Scientist: The target is a knottin (scorpion toxin family) from Lupinus.

Target sequence: MAEAFVKKMTLFIVVTLLVWKIQPAECNALNYPLSPCSQPDCMDNCKRILRELYIIGFCANISSCICIYI

Starting binder: SPSKVEKLIDILKNSPDGKEFLKIFAEGLKNGESPEEIAKKLQSPKYEKVVQKAFEEVAKENGEGPFEILAEILNNDEVFDRFFDLIYEVLN

The predicted pose of the binder on its target:
Amino acid sequence: MAEAFVKKMTLFIVVTLLVWKIQPAECNALNYPLSPCSQPDCMDNCKRILRELYIIGFCANISSCICIYI
Amino acid sequence: SPSKVEKLIDILKNSPDGKEFLKIFAEGLKNGESPEEIAKKLQSPKYEKVVQKAFEEVAKENGEGPFEILAEILNNDEVFDRFFDLIYEVLN
Repeated sequence: MAEAFVKKMTLFIVVTLLVWKIQPAECNALNYPLSPCSQPDCMDNCKRILRELYIIGFCANISSCICIYI
Repeated sequence: SPSKVEKLIDILKNSPDGKEFLKIFAEGLKNGESPEEIAKKLQSPKYEKVVQKAFEEVAKENGEGPFEILAEILNNDEVFDRFFDLIYEVLN
């Protein structure tokens, strides 16, 4: 589970930096407790909470949704 | 769909700079490097060009933007698993 989270964060940071030139320091993350965490629910909650600041949401594990925003 | 990430990795593997990108990315994860350390090593015009082109080509083929490709990998467990399986195969 921790390994999967590190893979997801690395992929996000590298791709956003290379494709859109977004520096890691320009992004913020929040942990939204969500149990069980499903990808659609995580994304929907992140969009609801963050509105126009929302970039992406993904589950870190079965009980944790990570929302990325600017 | 796993087919999109299979194409993405195929495009990268067929370019020397793309293959180098994949090796550095995979080795960094295998060696326990932080996301920031890995990103720093990959922050270069040559990697930017090949990664941008690969994401844009796959996105165009599927009527999507590059962000939709990234989002699918991060949010679909089957696609995520396939993507990282293919990346680690580069080290073999």

All structures and changes in binding discussed here are computed predictions, not measurements.

The first round makes the replacement Y88D in the binder's sixth helix, where Y88 rests on target K7. Is predicted binding improved over the starting design?

Colleague: Yes, greatly, and this becomes the template, the best design so far. D88 makes no steady target contact, though binder P35 gains target I13 and binder N75 hydrogen-bonds to target Q39. A negative charge may suit the target's nearby lysines, but the contacts don't explain so large a gain.

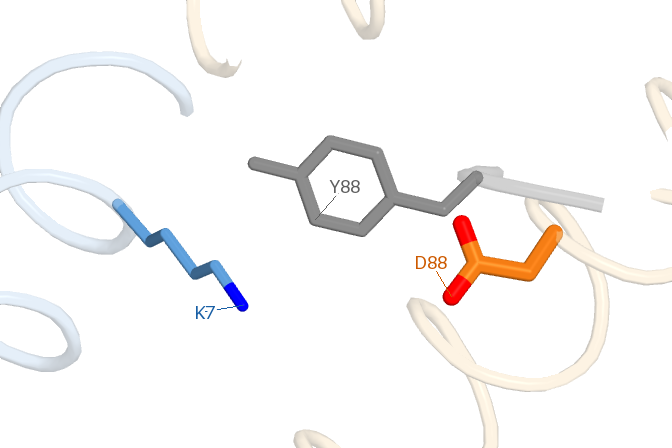
Y88D beside target K7, with the old side chain gray, the new one orange and target residues blue. Throughout, dashed lines are the polar contacts of just the one model drawn; the description keeps to bonds found in a majority of the models.

Scientist: Binder F21, in helix 2, lies against target V14 and L18. How does F21Y alter predicted recognition?

Colleague: It worsens sharply, and no reliable bound arrangement emerges. Tyrosine adds only a hydroxyl, but burying that polar group among hydrophobic side chains is probably costly.

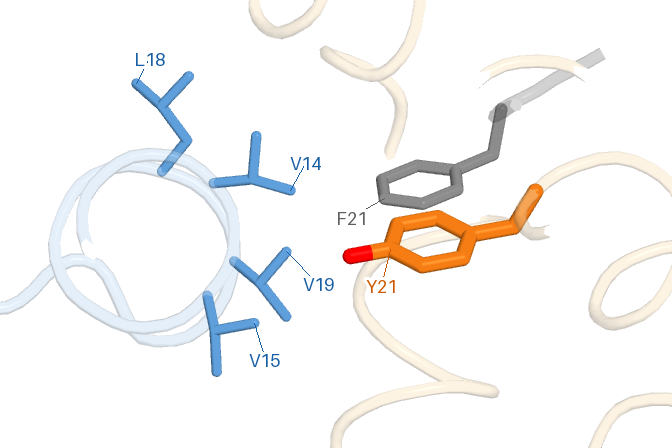
F21Y with target V14, V15, L18 and V19.

Scientist: Binder I73, in helix 5, touches target L11. Does I73T make the modelled binder less effective?

Colleague: No, it is about equally effective, so the template stays. Threonine still reaches L11, suggesting that a smaller branched side chain suffices here.

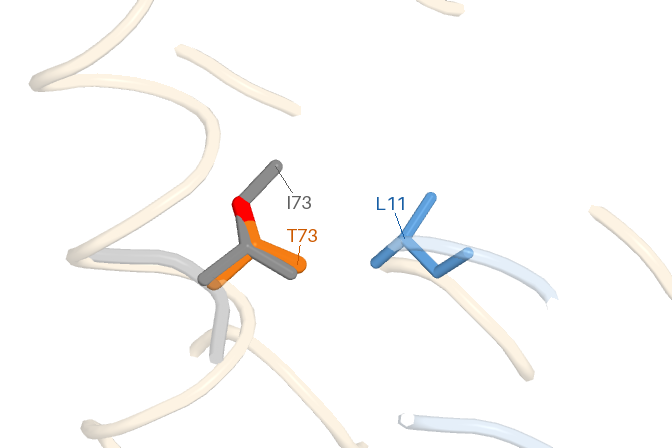
I73T beside target L11.

Scientist: Next come Q52G and N75S together. Binder Q52 only grazes target V19, while N75 hydrogen-bonds to target Q39 and touches M43 and I56. Does predicted binding improve?

Colleague: No, it declines steeply. G52 still grazes V19, and S75 lies against target Q39 and C59, hydrogen-bonding to the C59 backbone. Binder V51 loses target L18, and binder L74 loses target I56. Glycine may destabilise helix 4, but this round cannot separate the two replacements.

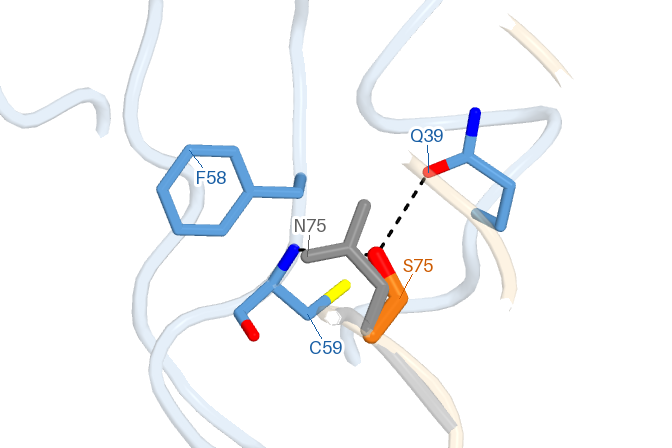
N75S with target Q39, F58 and C59, the old binder laid onto the new pose.

Scientist: Binder F80, in helix 6, contacts target A4, K7 and K8. What does F80W do to modelled recognition?

Colleague: It becomes much worse. Tryptophan keeps the lysines but loses A4. The salt bridge from binder D77 to target K8 also disappears, as does binder F84's contact with K7, so the larger ring probably crowds its neighbours out of place.

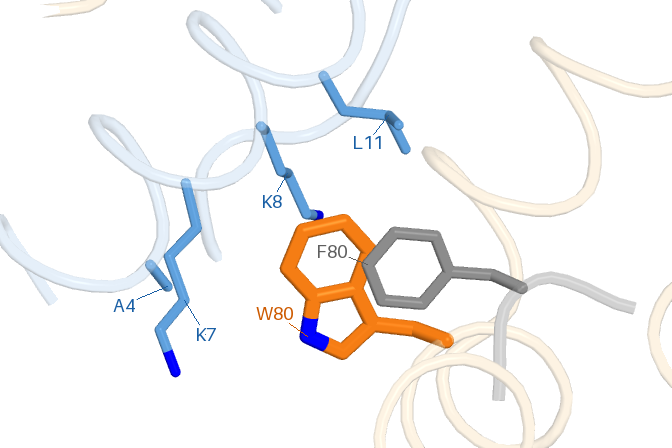
F80W with target A4, K7, K8 and L11.

Scientist: Binder G65 sits in a loop with no lasting target contact. Is G65T expected to make the binder less effective?

Colleague: No, it is about as effective, and the template stays. Threonine makes no lasting contact either, which probably explains the indifference.

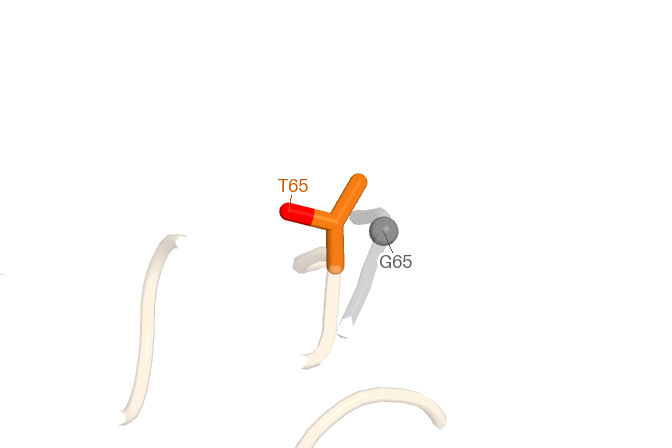
G65T, with no target residue close enough to be drawn.

Scientist: Binder F55, in helix 4, rests on target V15. Does F55W improve predicted binding over the template?

Colleague: No, it is on a par, so F55 remains. Tryptophan keeps the V15 contact. This site apparently has room for a larger ring without rewarding it.

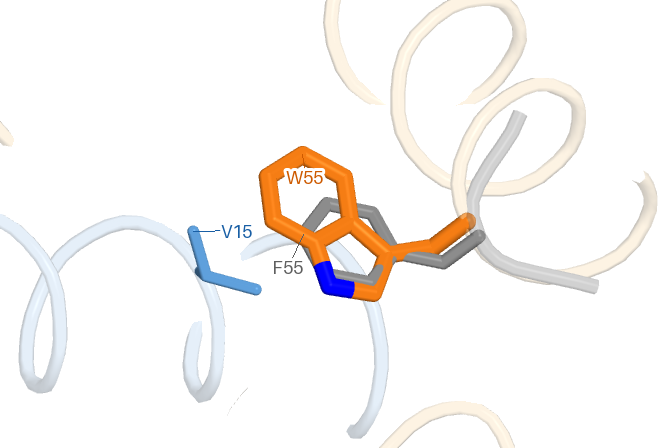
F55W beside target V15.

Scientist: Binder A39, in helix 3, just brushes target I13, V14 and L17. How does A39L alter computed recognition?

Colleague: It worsens. Leucine settles against target V14, L17 and P24, but binder L42 and V51 both lose target L18. The added bulk may wedge the helices apart, making new contacts at the expense of existing ones.

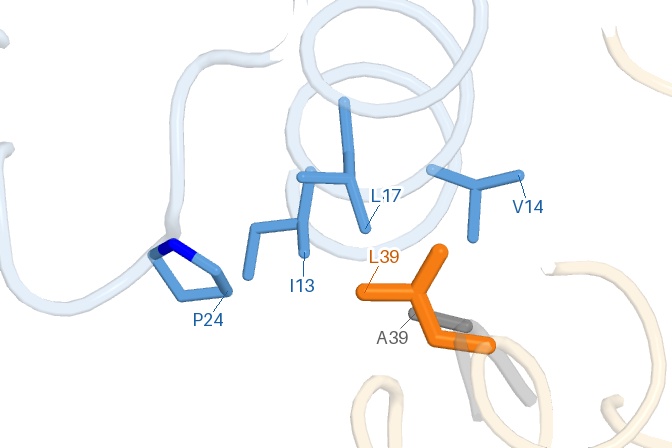
A39L with target I13, V14, L17 and P24.

Scientist: Binder L70, in helix 5, sits against target L11 and V15. Does L70Y render the binder less effective in the predictions?

Colleague: Yes, far less, with no dependable placement on the target. Tyrosine is probably too large or too polar for this hydrophobic spot.

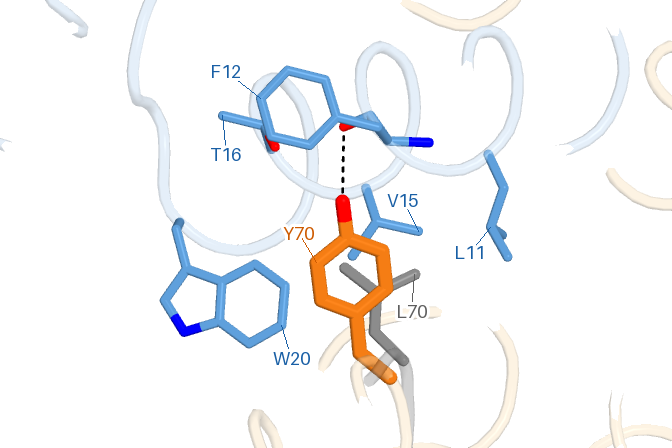
L70Y with target L11, F12, V15, T16 and W20.

Scientist: This round pairs Q43D with A71M. Binder Q43, in a loop, touches target L17, and A71, in helix 5, scarcely reaches target I56. Is predicted binding better?

Colleague: Yes, it improves, and both replacements enter the template. D43 keeps L17, while M71 packs against target F12 and I56. Methionine plausibly fills a hydrophobic gap that alanine leaves open, though neither replacement can be credited alone.

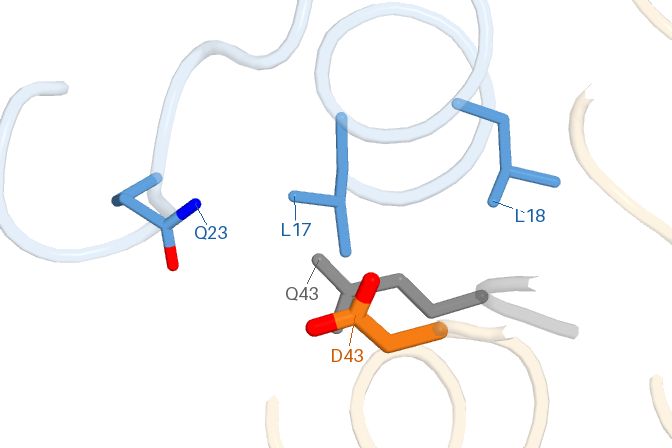
Q43D with target L17, L18 and Q23.

Scientist: Binder F84, in helix 6, leans on target K7. How does F84M affect predicted recognition?

Colleague: It worsens. Methionine makes only a glancing contact with K7, and binder F80 loses target A4 while gaining L11. A flat ring may support the lysine's hydrocarbon stem better than a flexible chain does.

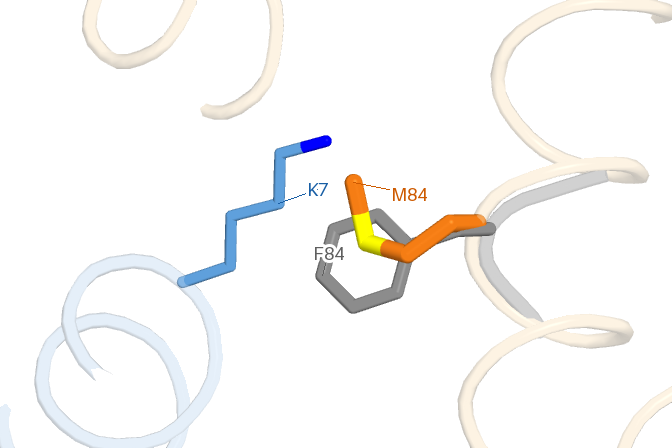
F84M beside target K7.

Scientist: Binder E48, in helix 4, touches target L18 and forms a salt bridge with target K21. Does E48Y make the modelled binder less effective?

Colleague: Yes, much less, and no convincing complex forms. Tyrosine removes the charge partner for K21 and adds bulk beside L18, and either could be responsible.

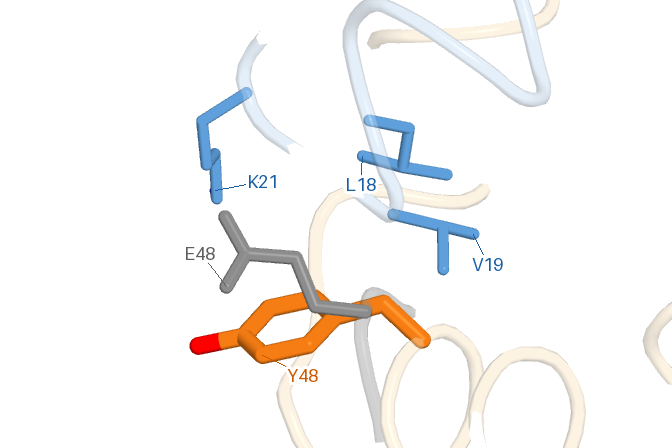
E48Y with target L18, V19 and K21.

Scientist: Now F25S comes with F55W. Binder F25, in helix 2, spans target T10, L11 and V14, and F55 meets target V15. Does predicted binding improve?

Colleague: No, it falls sharply, leaving no trustworthy bound structure. F55W alone is neutral on an earlier template, so suspicion falls on F25S, which probably leaves a polar hollow where the ring covers the target helix.

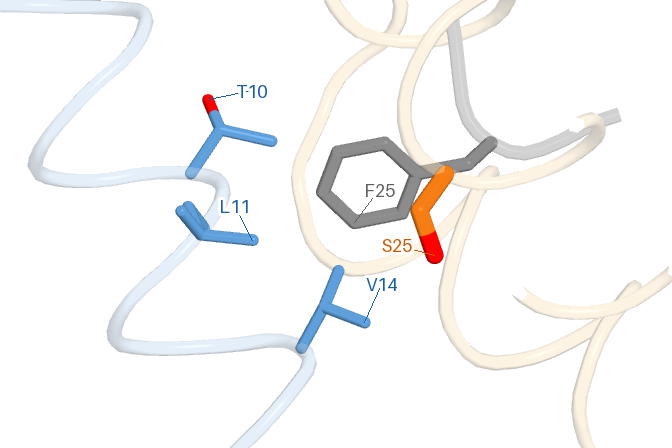
F25S with target T10, L11 and V14.

Scientist: What about F25L with M71S? Binder F25 covers target T10, L11 and V14, and M71 contacts target F12 and I56. How does modelled recognition change?

Colleague: It worsens greatly. L25 only skims T10, S71 only skims I56, and binder L70 loses target L11. Both smaller side chains give up hydrophobic packing, a likely cause, but their shares of the loss are unknown.

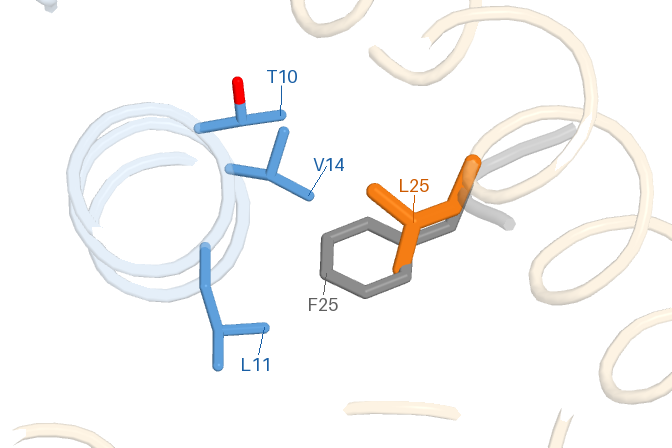
F25L with target T10, L11 and V14.

Scientist: Binder L42, in helix 3, touches target V14. Is L42V predicted to make the binder less effective?

Colleague: No, it is about equally effective, and L42 remains. Valine touches target L18 instead, so one hydrophobic contact seems to substitute for another.

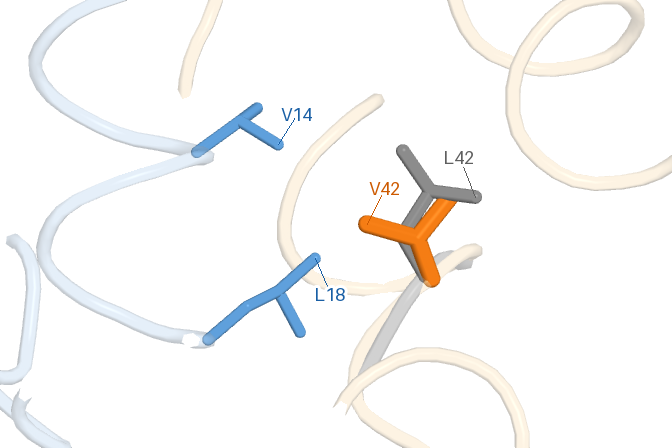
L42V with target V14 and L18.

Scientist: Binder F83, in helix 6, lies against target L11. Does F83E improve computed binding?

Colleague: No, it declines severely, and the binder finds no reliable position. Although target K7 is nearby, a charge probably cannot replace a ring against leucine, and it may disturb the binder's own core.

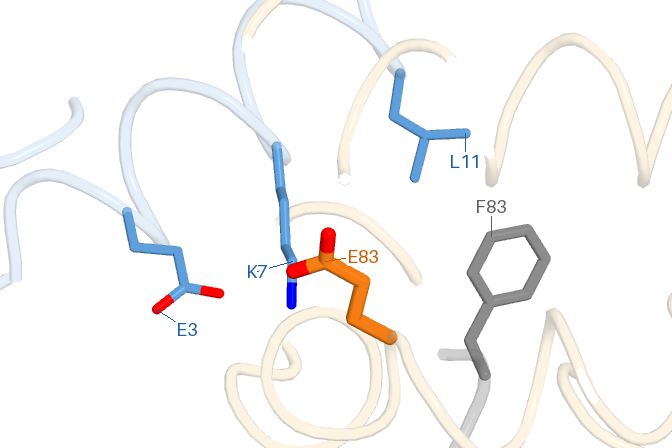
F83E with target E3, K7 and L11, the variant laid onto the earlier design's pose.

Scientist: This round makes N75S alone. In the current template, binder N75 touches target M43 and I56. How does predicted recognition change?

Colleague: It improves, and S75 joins the template. Serine keeps M43 and gives up I56, while binder E36 gains target P24. The smaller side chain may let the surfaces settle together, though the contacts offer no clear explanation. This also points to Q52G as the trouble in the earlier pair, with the caveat that the template differs.

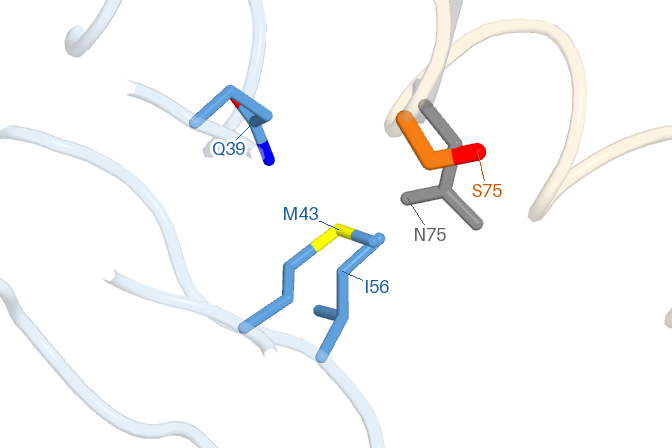
N75S with target Q39, M43 and I56.

Scientist: Binder D77, in helix 6, forms a salt bridge with target K8. Does D77Y leave the modelled binder less effective?

Colleague: Yes, far less. Tyrosine reaches target N61 and hydrogen-bonds to the backbone there and at I62, while binder S75 loses target M43 and binder E36 loses target P24. The new bonds apparently cannot make up for the lost charge pair and shifted contacts.

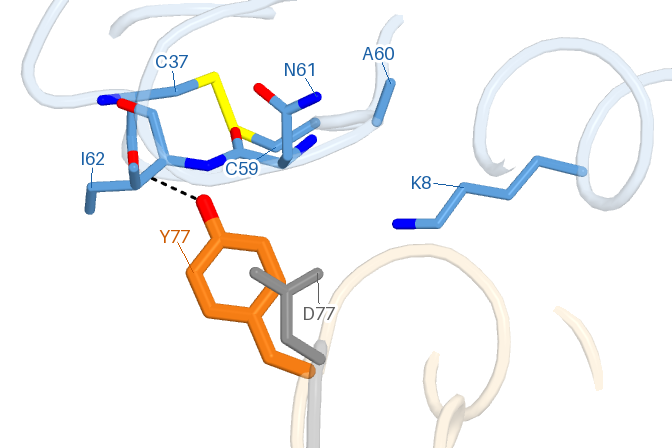
D77Y with target K8, C59, N61 and I62, the old binder laid onto the new pose.

Scientist: Binder E36, in helix 3, rests on target P24. Does E36S improve predicted binding?

Colleague: No, it is on a par, so the template stays. Serine hardly reaches P24, suggesting that this contact contributes little.

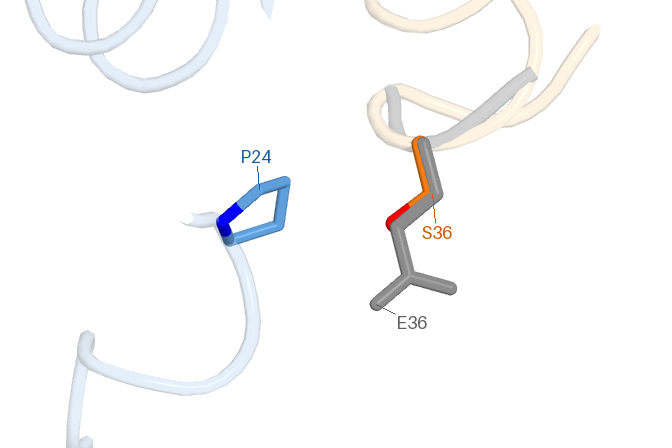
E36S beside target P24.

Scientist: Which design is best overall?

Colleague: The one carrying Q43D, A71M, N75S and Y88D. It is predicted to bind far better than the start, with a confidently modelled interface.

Its sequence is: SPSKVEKLIDILKNSPDGKEFLKIFAEGLKNGESPEEIAKKLDSPKYEKVVQKAFEEVAKENGEGPFEILMEILSNDEVFDRFFDLIDEVLN

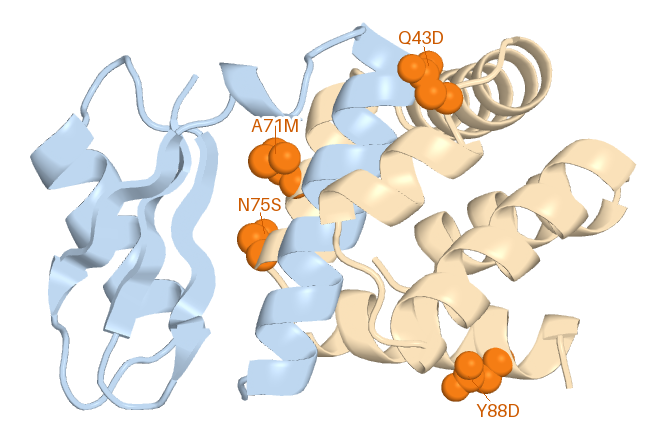
The whole final complex, with the target pale blue, the binder pale orange and side chains that differ from the start as orange spheres.

Scientist: What does this target want from a binder?

Colleague: The predictions favor a close-fitting hydrophobic surface around the target helix bearing L11, V14, V15 and L18, supplied by binder F21, F25, L70 and F83, with a ring at 55. Binder F80 and F84 support target K7. Binder F67, M71 and L74 extend the surface toward target W20, F12 and I56, though none is tested alone.

On the flanks, they favor acidic binder residues: E48 for target K21, D77 for target K8, and aspartate over tyrosine at 88. Serine suits binder position 75, position 39 does better small, and positions 36, 42, 55, 65 and 73 tolerate the replacements tried.

They disfavor polar or charged groups in the hydrophobic centre, extra bulk at binder 39, 70 or 80, loss of either salt bridge, and probably a smaller side chain at 25 or glycine at 52. New contacts appear to be worth little if they displace those already holding the target helix.